Mutating a nanobody against a GIY-YIG domain protein

The target is a GIY-YIG domain-containing protein from the Patescibacteria group: MYFVYFLQSLKNNKVYIGSTEKLPEIRLKEHNEGTNKFTRNNRPLKLVYFEKYFCKQDSTAREKFYKSGFGKMIKKIIIQTINNNAQFQPKADRPMAEVRVLH

The starting binder is this nanobody: QVQLVESGGGLVQAGGSLRLSCAASGATSIIDWMTWFRQAPGKEREFVAAVDTRDDDTTYLPSVKGRFTISRDNAKNTVYLQMSSLKPEDTAVYYCGGISLNLGGGSPPSIYWGQGTQVTVSS

Predicted starting complex, target first:
């Protein structure tokens, strides 16, 4: 399994986009330990969103999409929807890897 | 499965107003956000405005905030863009978009586009 994930800095609200083969929660912990030079100075971070893919090529292409001009607007809408839907809660019939709101 | 049809574009003088409409049909219950994007000649398509179909929350491109208003008529599956204080730099093809976020469904977001409507603002 491959994931595309969004981390948001609690310090400055900057959003980091990455991909990983690990569970996004495990990857978040590694970022907050300071092992990634791109997020080290923006700690602490929270996991705000992720998507699941079955192959690496799809997750890599999706990460690149979110870094494009058009993809950045879609990312903004996703984050605004998550922030606006404070009542969104995971349901028991939803896989944990598909839940994107972590408050 | 979702069809979007824009209308209301045209020629207007600077300082004038236009109201764009976007009628949605088909499987519209899957649409989480209705949006307007625009594309000027030689430029990339840029976000203009969006409305959340569940709670009517809105967001705007900073350069249009206070001049443009996005709104929705739930009964007609129609979204509007009221444009006021138009400037020559607002000249573009305006596209209606429907965004399905697919949150909790395991699929990435999908976007449905209309064909676009031309807005031309003369000085």
């Amino acid at each position: 399994m491959y994931f595309v994930y969004f981390l948001q800095s609690l310090k400055n609200n900057k959003v980091y986009i990455g991909s990983t083969e690990k569970l996004p929660e495990i990857r978040l912990k590694e970022h907050n330990e300071g092992t990634n030079k791109f997020t080290r100075n923006n700690r602490p971070l929270k996991l705000v969103y992720f998507e699941k893919y079955f192959c690496k090529q799809d997750s890599t292409a999706r990460e690149k999409f979110y870094k494009s001009g058009f993809g950045k607007m879609i990312k903004k809408i996703i984050i605004q929807t998550i922030n606006n839907n404070a009542q969104f809660q995971p349901k028991a019939d939803r896989p944990m890897a598909e839940v994107r709101v972590l408050h | 499965q979702v069809q979007l049809v824009e209308s209301g574009g045209g020629l207007v003088q600077a300082g004038g107003s236009l109201r764009l409409s976007c009628a949605a049909s088909g499987a519209t219950s899957i649409i989480d956000w209705m949006t307007w994007f625009r594309q000027a000649p030689g430029k990339e398509r840029e976000f203009v405005a969006a409305v959340d179909t569940r709670d009517d929350d809105t967001t705007y491109l900073p350069s249009v905030k206070g001049r443009f208003t996005i709104s929705r008529d739930n009964a007609k599956n129609t979204v509007y863009l009221q444009m006021s204080s138009l400037k020559p730099e607002d000249t573009a093809v305006y596209y209606c978009g429907g965004i399905s976020l697919n949150l909790g469904g395991g699929s990435p977001p999908s976007i449905y586009w209309g064909q676009g409507t031309q807005v031309t603002v003369s000085s």

The site centres on a helical stretch of the target, where hydrophobic Phe70, Met73, Ile74, Ile77 and Ile78 give way to polar Gln80, Thr81 and Asn84. The binder meets it with framework residues and all three binding loops, CDR1 to CDR3. Numbering is sequential along each chain and follows no antibody scheme.

Nothing here is measured; all structures and effects on binding are predictions. Each round mutates the baseline, the best binder so far.

May I ask whether Asp55 to Asn, in CDR2, is bad news for binding? No, it is predicted to be good news, and this becomes the baseline. The mutation removes a charge from an acidic loop, though both side chains only graze target Asn84. Elsewhere, binder Pro108 gains contact with target Ala97, and binder Thr59 loses its hydrogen bond to target Gln80. The contacts leave the gain largely unexplained.

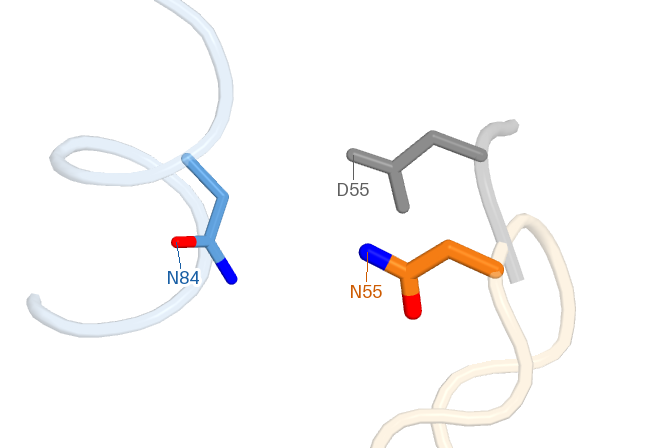
Asp55 to Asn beside target Asn84, with the old side chain gray, the new one orange and the target's residues blue. These views use one predicted model apiece and draw its polar contacts as dashes; only those that persist from model to model count as bonds in the text.

Would you keep or drop Arg54 to Glu, also in CDR2? Drop it; predicted binding suffers badly. The arginine only brushes target Thr81, yet the variant has no reliable placement. Lost contact hardly explains this; perhaps the acidic loop tolerates another negative charge poorly.

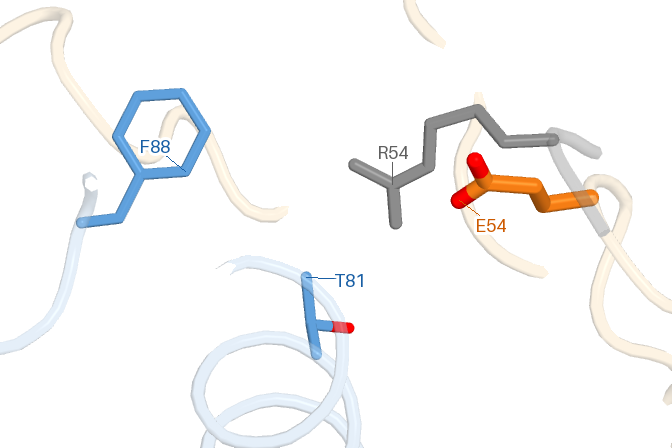
Arg54 to Glu, with target Thr81 and Phe88.

Trp33 to Tyr in CDR1, with Ile99 to Met and Gly106 to Arg in CDR3, makes a better binder: agree or disagree? Disagree; modelled binding is far worse, with no dependable pose. In the baseline, Trp33 lies against target Ile77 and Gln80 and hydrogen bonds to Thr81. Binder Ile99 meets target Ile74, and binder Gly106 forms a backbone hydrogen bond with target Glu98. Disturbing any of these could be responsible.

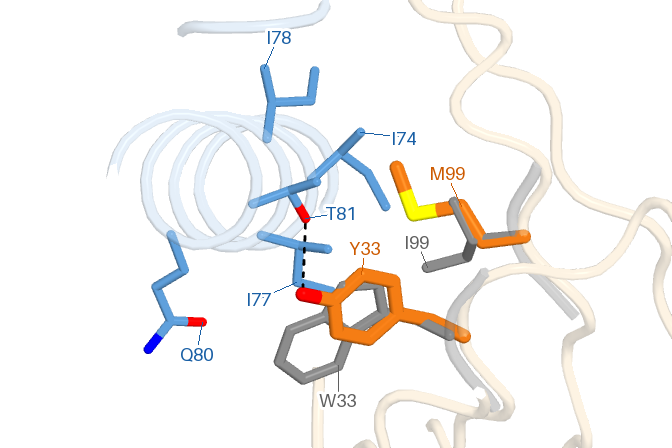
Trp33 to Tyr and Ile99 to Met, with target Ile74, Ile77, Gln80 and Thr81.

Are Leu103 to Gln, Gly105 to Asp and Ser107 to Lys, together in CDR3, bad news? Yes, predicted binding weakens. Leu103 nestles among target Tyr49, Thr81, Ile82, Phe88 and Met96, whereas glutamine holds no lasting contact, plausibly being too polar for that patch. Lys107 also lacks a partner, and Asp105 only skims target Val101. The binder shifts and loses its backbone bond to target Glu98, but no single mutation can be blamed.

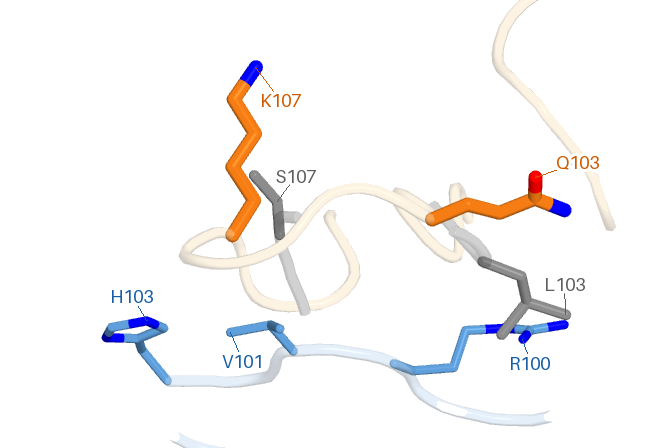
Leu103 to Gln and Ser107 to Lys, the old binder laid onto the new pose, with target Arg100, Val101 and His103.

Would you keep Ser107 to Arg on its own? Either way; computed binding hardly moves, so the baseline stays. Serine grazes target Met96, Ala97 and Glu98, and arginine grazes just the first two, finding no partner for its charge.

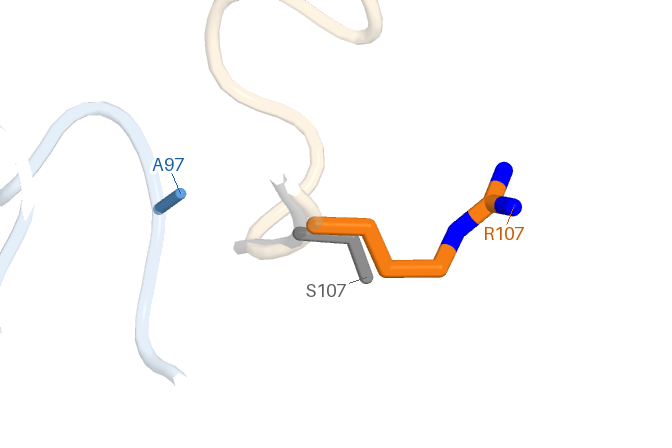
Ser107 to Arg, with target Ala97.

Do you agree that Asp57 to Tyr in CDR2, with Gly106 to Val and Pro109 to Gln in CDR3, beats the baseline? Disagree; it is predicted to bind far worse, and no convincing pose emerges. The original residues supply a hydrogen bond to target Asn84, the backbone bond to Glu98, and packing against Ile74 and Ile78, respectively. Glycine and proline also shape loops, so replacing them may distort CDR3.

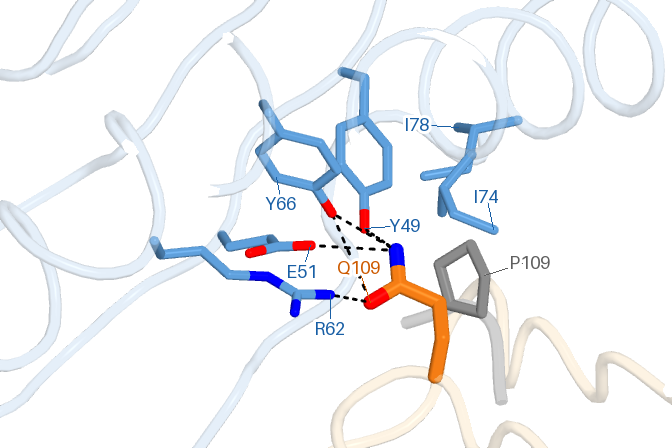
Pro109 to Gln, with target Tyr49, Tyr66, Ile74 and Ile78.

Might I ask whether combining Arg54 to His, Leu103 to Met and Gly105 to Lys is bad news? No, the prediction is neither good nor bad, and the baseline stands. Methionine retains contact with target Ile82, Phe88 and Met96, suggesting that another hydrophobic side chain can serve there. His54 and Lys105 have no regular partners. Hydrogen bonds to target Thr81 and Asn84 disappear without an evident net cost.

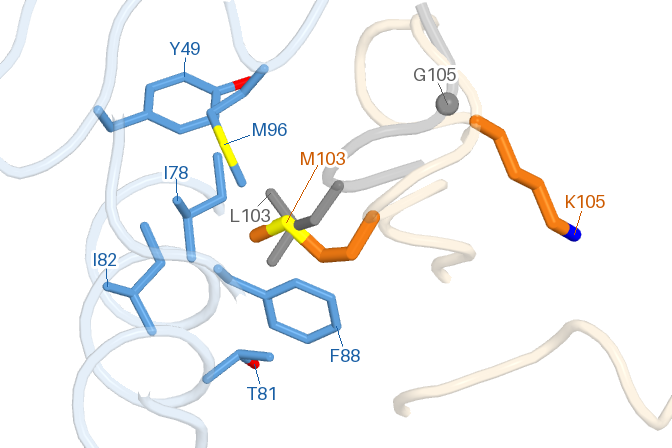
Leu103 to Met and Gly105 to Lys, with target Tyr49, Ile82, Phe88 and Met96.

Is Ile111 to Pro, late in CDR3, one to keep or drop? Drop it; modelled binding suffers. Isoleucine spans target Phe70 and Ile74, while the compact proline reaches only Phe70, and binder Pro108 comes away from target Ala97. Less hydrophobic cover and a constrained backbone are plausible causes.

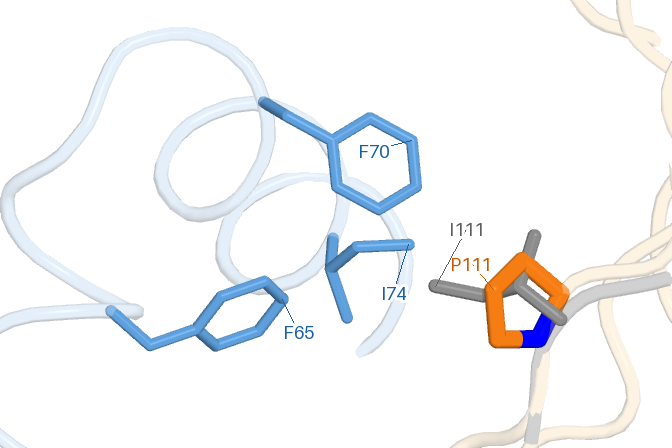
Ile111 to Pro, with target Phe65, Phe70 and Ile74.

Asp52 to Phe, in CDR2, improves on the baseline: agree or disagree? Disagree; predicted binding is about equal, and the baseline holds. The ring rests against target Thr81, which aspartate scarcely reaches, but binder Ile99 loses its packing against target Ile74. The two effects may cancel.

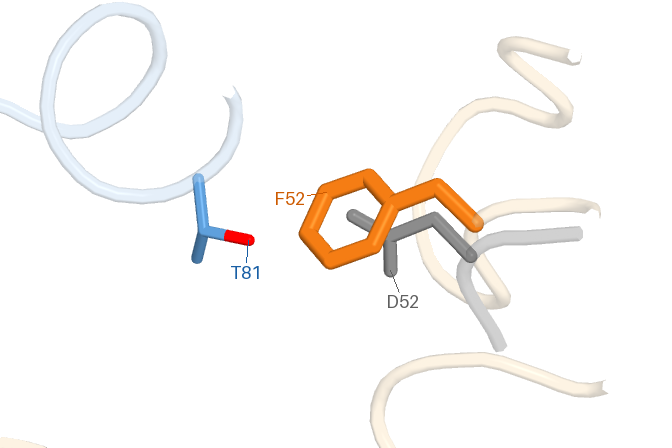
Asp52 to Phe, with target Thr81.

Is Ser107 to Asn bad news? No, it is computed to be roughly neutral, and is not carried forward. Asparagine, polar like serine, only brushes target Met96 and Ala97.

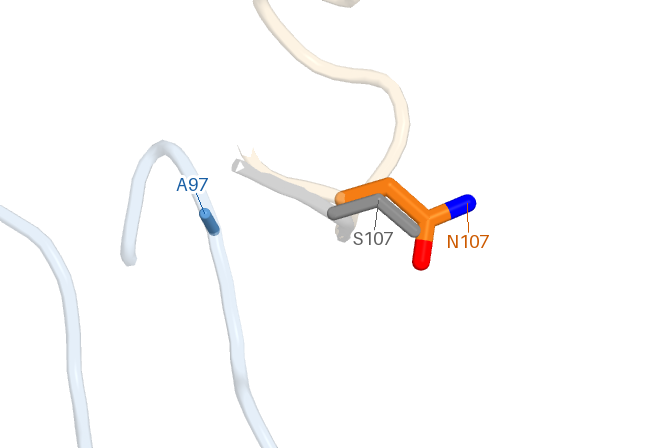
Ser107 to Asn, with target Ala97.

Would you keep or drop Ser107 to Phe? Either way; expected binding barely shifts, leaving the baseline unchanged. The ring only skims target Ala97, and binder Pro108 loses its contact there. In this pose, position 107 seems too peripheral for its chemistry to matter much.

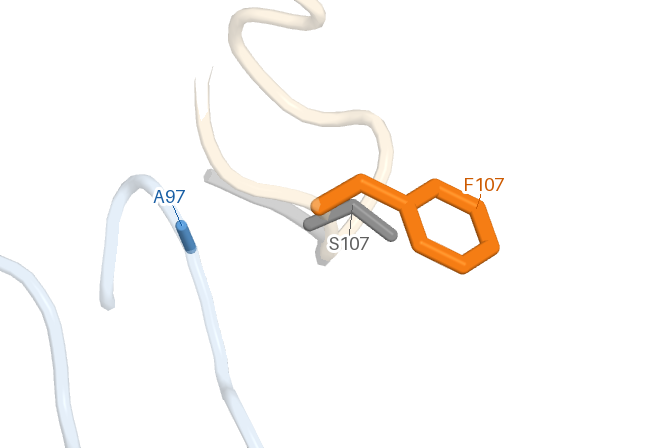
Ser107 to Phe, with target Ala97.

Would you agree that Leu101 to Glu, in CDR3, gives a better binder? Disagree; predicted binding is far worse, and the variant cannot be placed with confidence. Leucine covers target Ile77, Ile78 and Thr81. Glutamate would probably have to shed water against this largely nonpolar surface, with no opposite charge to compensate.

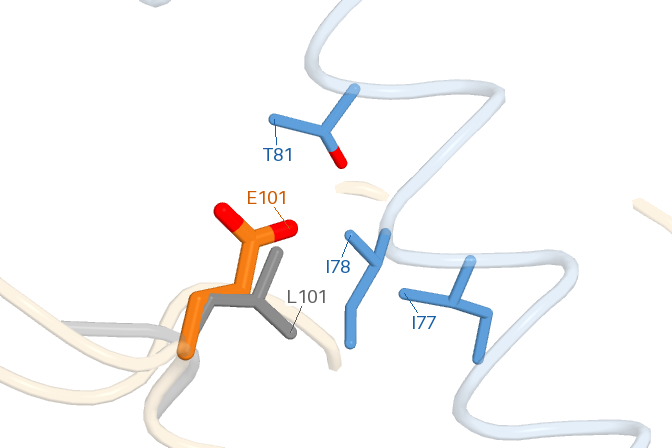
Leu101 to Glu laid onto the earlier design's pose, with target Ile77, Ile78 and Thr81.

If I may ask, is a round of Asn55 to Gly, Leu103 to Pro and Ser107 to Asn bad news? Yes, very bad for modelled binding, and no trustworthy pose results. Ser107 to Asn is neutral alone, and Asn55 only grazes target Asn84. Suspicion therefore falls on losing leucine from the patch around target Ile82 and Phe88, although the new glycine and proline could each alter a loop.

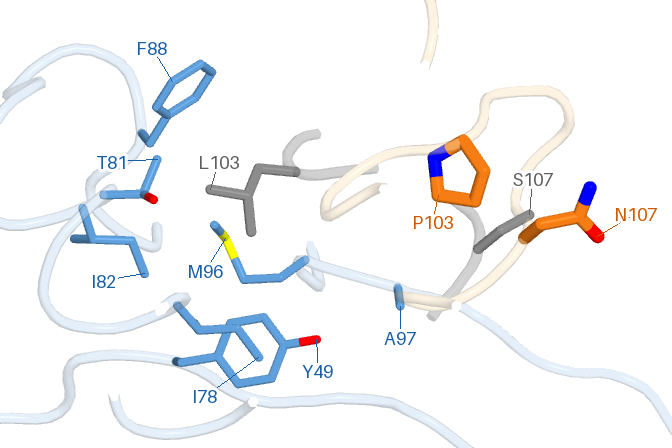
Leu103 to Pro and Ser107 to Asn laid onto the earlier design's pose, with target Tyr49, Ile82, Phe88 and Ala97.

Would you keep or drop the combination of Asp52 to Phe, Asn102 to His and Ser107 to Arg? Keep it; predicted binding improves, and all three join the baseline. The binder shifts, with Phe52 against target Thr81 and Asn84, and binder Gly106 moves its backbone bond from target Glu98 to Lys52. Arg107 now brushes target Tyr49 and Glu51, while His102, in CDR3, loses asparagine's faint contact with target Met96. Phe52 and Arg107 are each neutral alone, so the gain may come from His102 or from the combination.

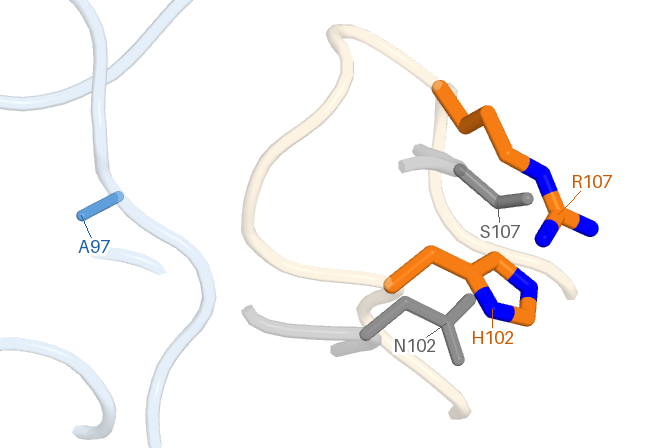
Ser107 to Arg and Asn102 to His, with target Ala97.

Phe52 to Ser, Asn55 to Thr and Ile99 to Leu together beat this baseline: agree or disagree? Disagree; computed binding is far worse. Leu99 sits more snugly against target Ile74 and Ile77, but Ser52 and Thr55 lose touch with the target. The pose shifts, returning binder Gly106's bond to target Glu98. Losing the CDR2 contacts around target Thr81 and Asn84 may outweigh the added packing.

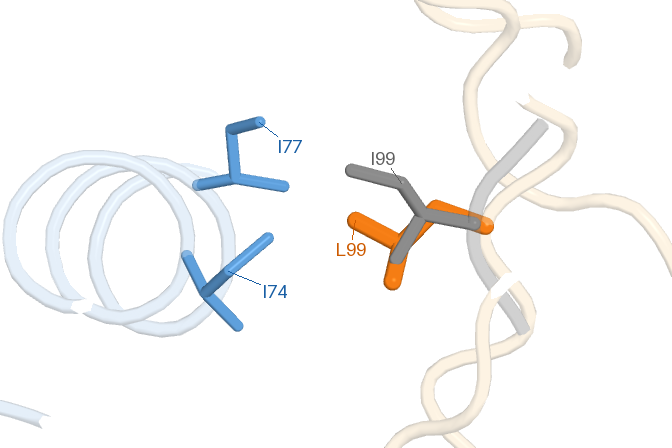
Ile99 to Leu, with target Ile74 and Ile77.

Does Leu101 to Thr spell bad news? Yes, predicted binding falls sharply. Threonine still meets target Ile78 and Thr81 but misses Ile77, which binder Ile99 now contacts instead. Together with the glutamate round, this suggests that position 101 needs both reach and a nonpolar surface.

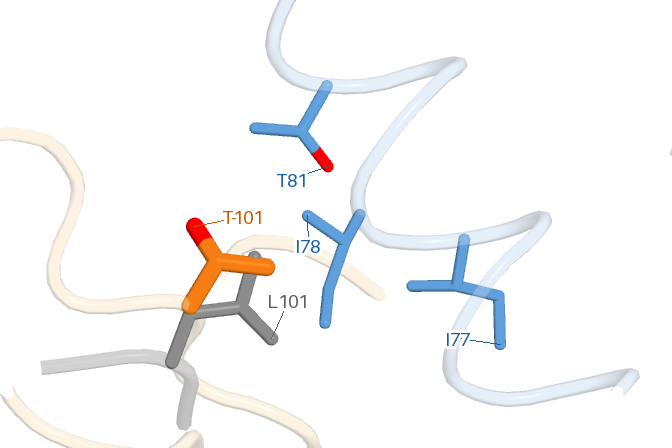
Leu101 to Thr, with target Ile77, Ile78 and Thr81.

Would you keep or drop Ser100 to Arg, in CDR3? Keep it; modelled binding improves, making this the baseline. Serine has no regular partner, and the new arginine only grazes target Glu98, so the benefit may be indirect. Binder Arg107 gains a salt bridge to that glutamate and binder Phe47 gains packing against target Phe70 and Ile77, although binder Ile111 lets go of target Phe70 and Ile74.

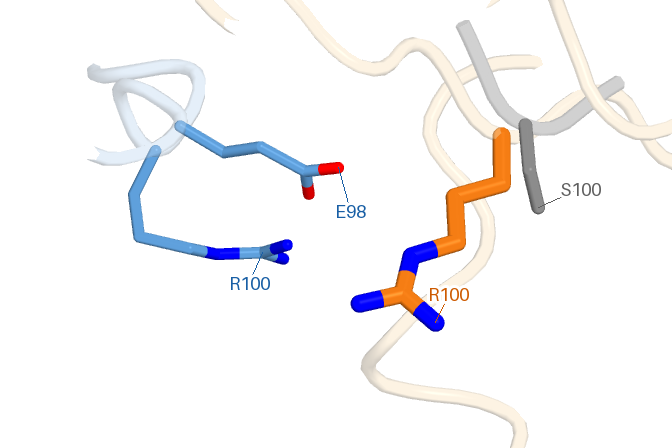
Binder Ser100 to Arg, with target Glu98 and the target's own Arg100.

The best design overall, predicted to bind far better than the start, carries Asp52 to Phe, Asp55 to Asn, Ser100 to Arg, Asn102 to His and Ser107 to Arg: QVQLVESGGGLVQAGGSLRLSCAASGATSIIDWMTWFRQAPGKEREFVAAVFTRNDDTTYLPSVKGRFTISRDNAKNTVYLQMSSLKPEDTAVYYCGGIRLHLGGGRPPSIYWGQGTQVTVSS

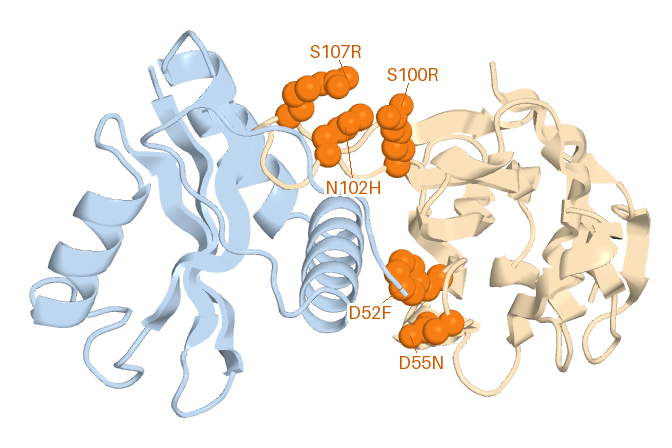
The whole final complex, target pale blue and binder pale orange, with side chains that differ from the start as orange spheres.

So what does this target want from a binder? The predictions favor hydrophobic cover for its helical face. In the confidently modelled final interface, binder Trp33, Phe37, Phe47, Leu101 and Pro109 cover the stretch from target Phe70 to Thr81, and binder Leu103 meets target Tyr49, Ile82 and Phe88. The clearest evidence is for a sizeable nonpolar side chain at binder position 101, while methionine appears tolerable at 103.

Around that core, the predictions favor a combination: an aromatic ring at binder position 52, hydrogen bonds from 55 and 57 to target Asn84, a backbone bond from Gly106 to target Lys52, and binder Arg100, His102 and Arg107 gathered near target Glu98. They argue against glutamate at binder position 54, polar or charged residues at 101, and proline at 111. Less certainly, because those mutations come in groups, they also discourage glutamine or proline at 103 and replacing Trp33, Gly106 or Pro109.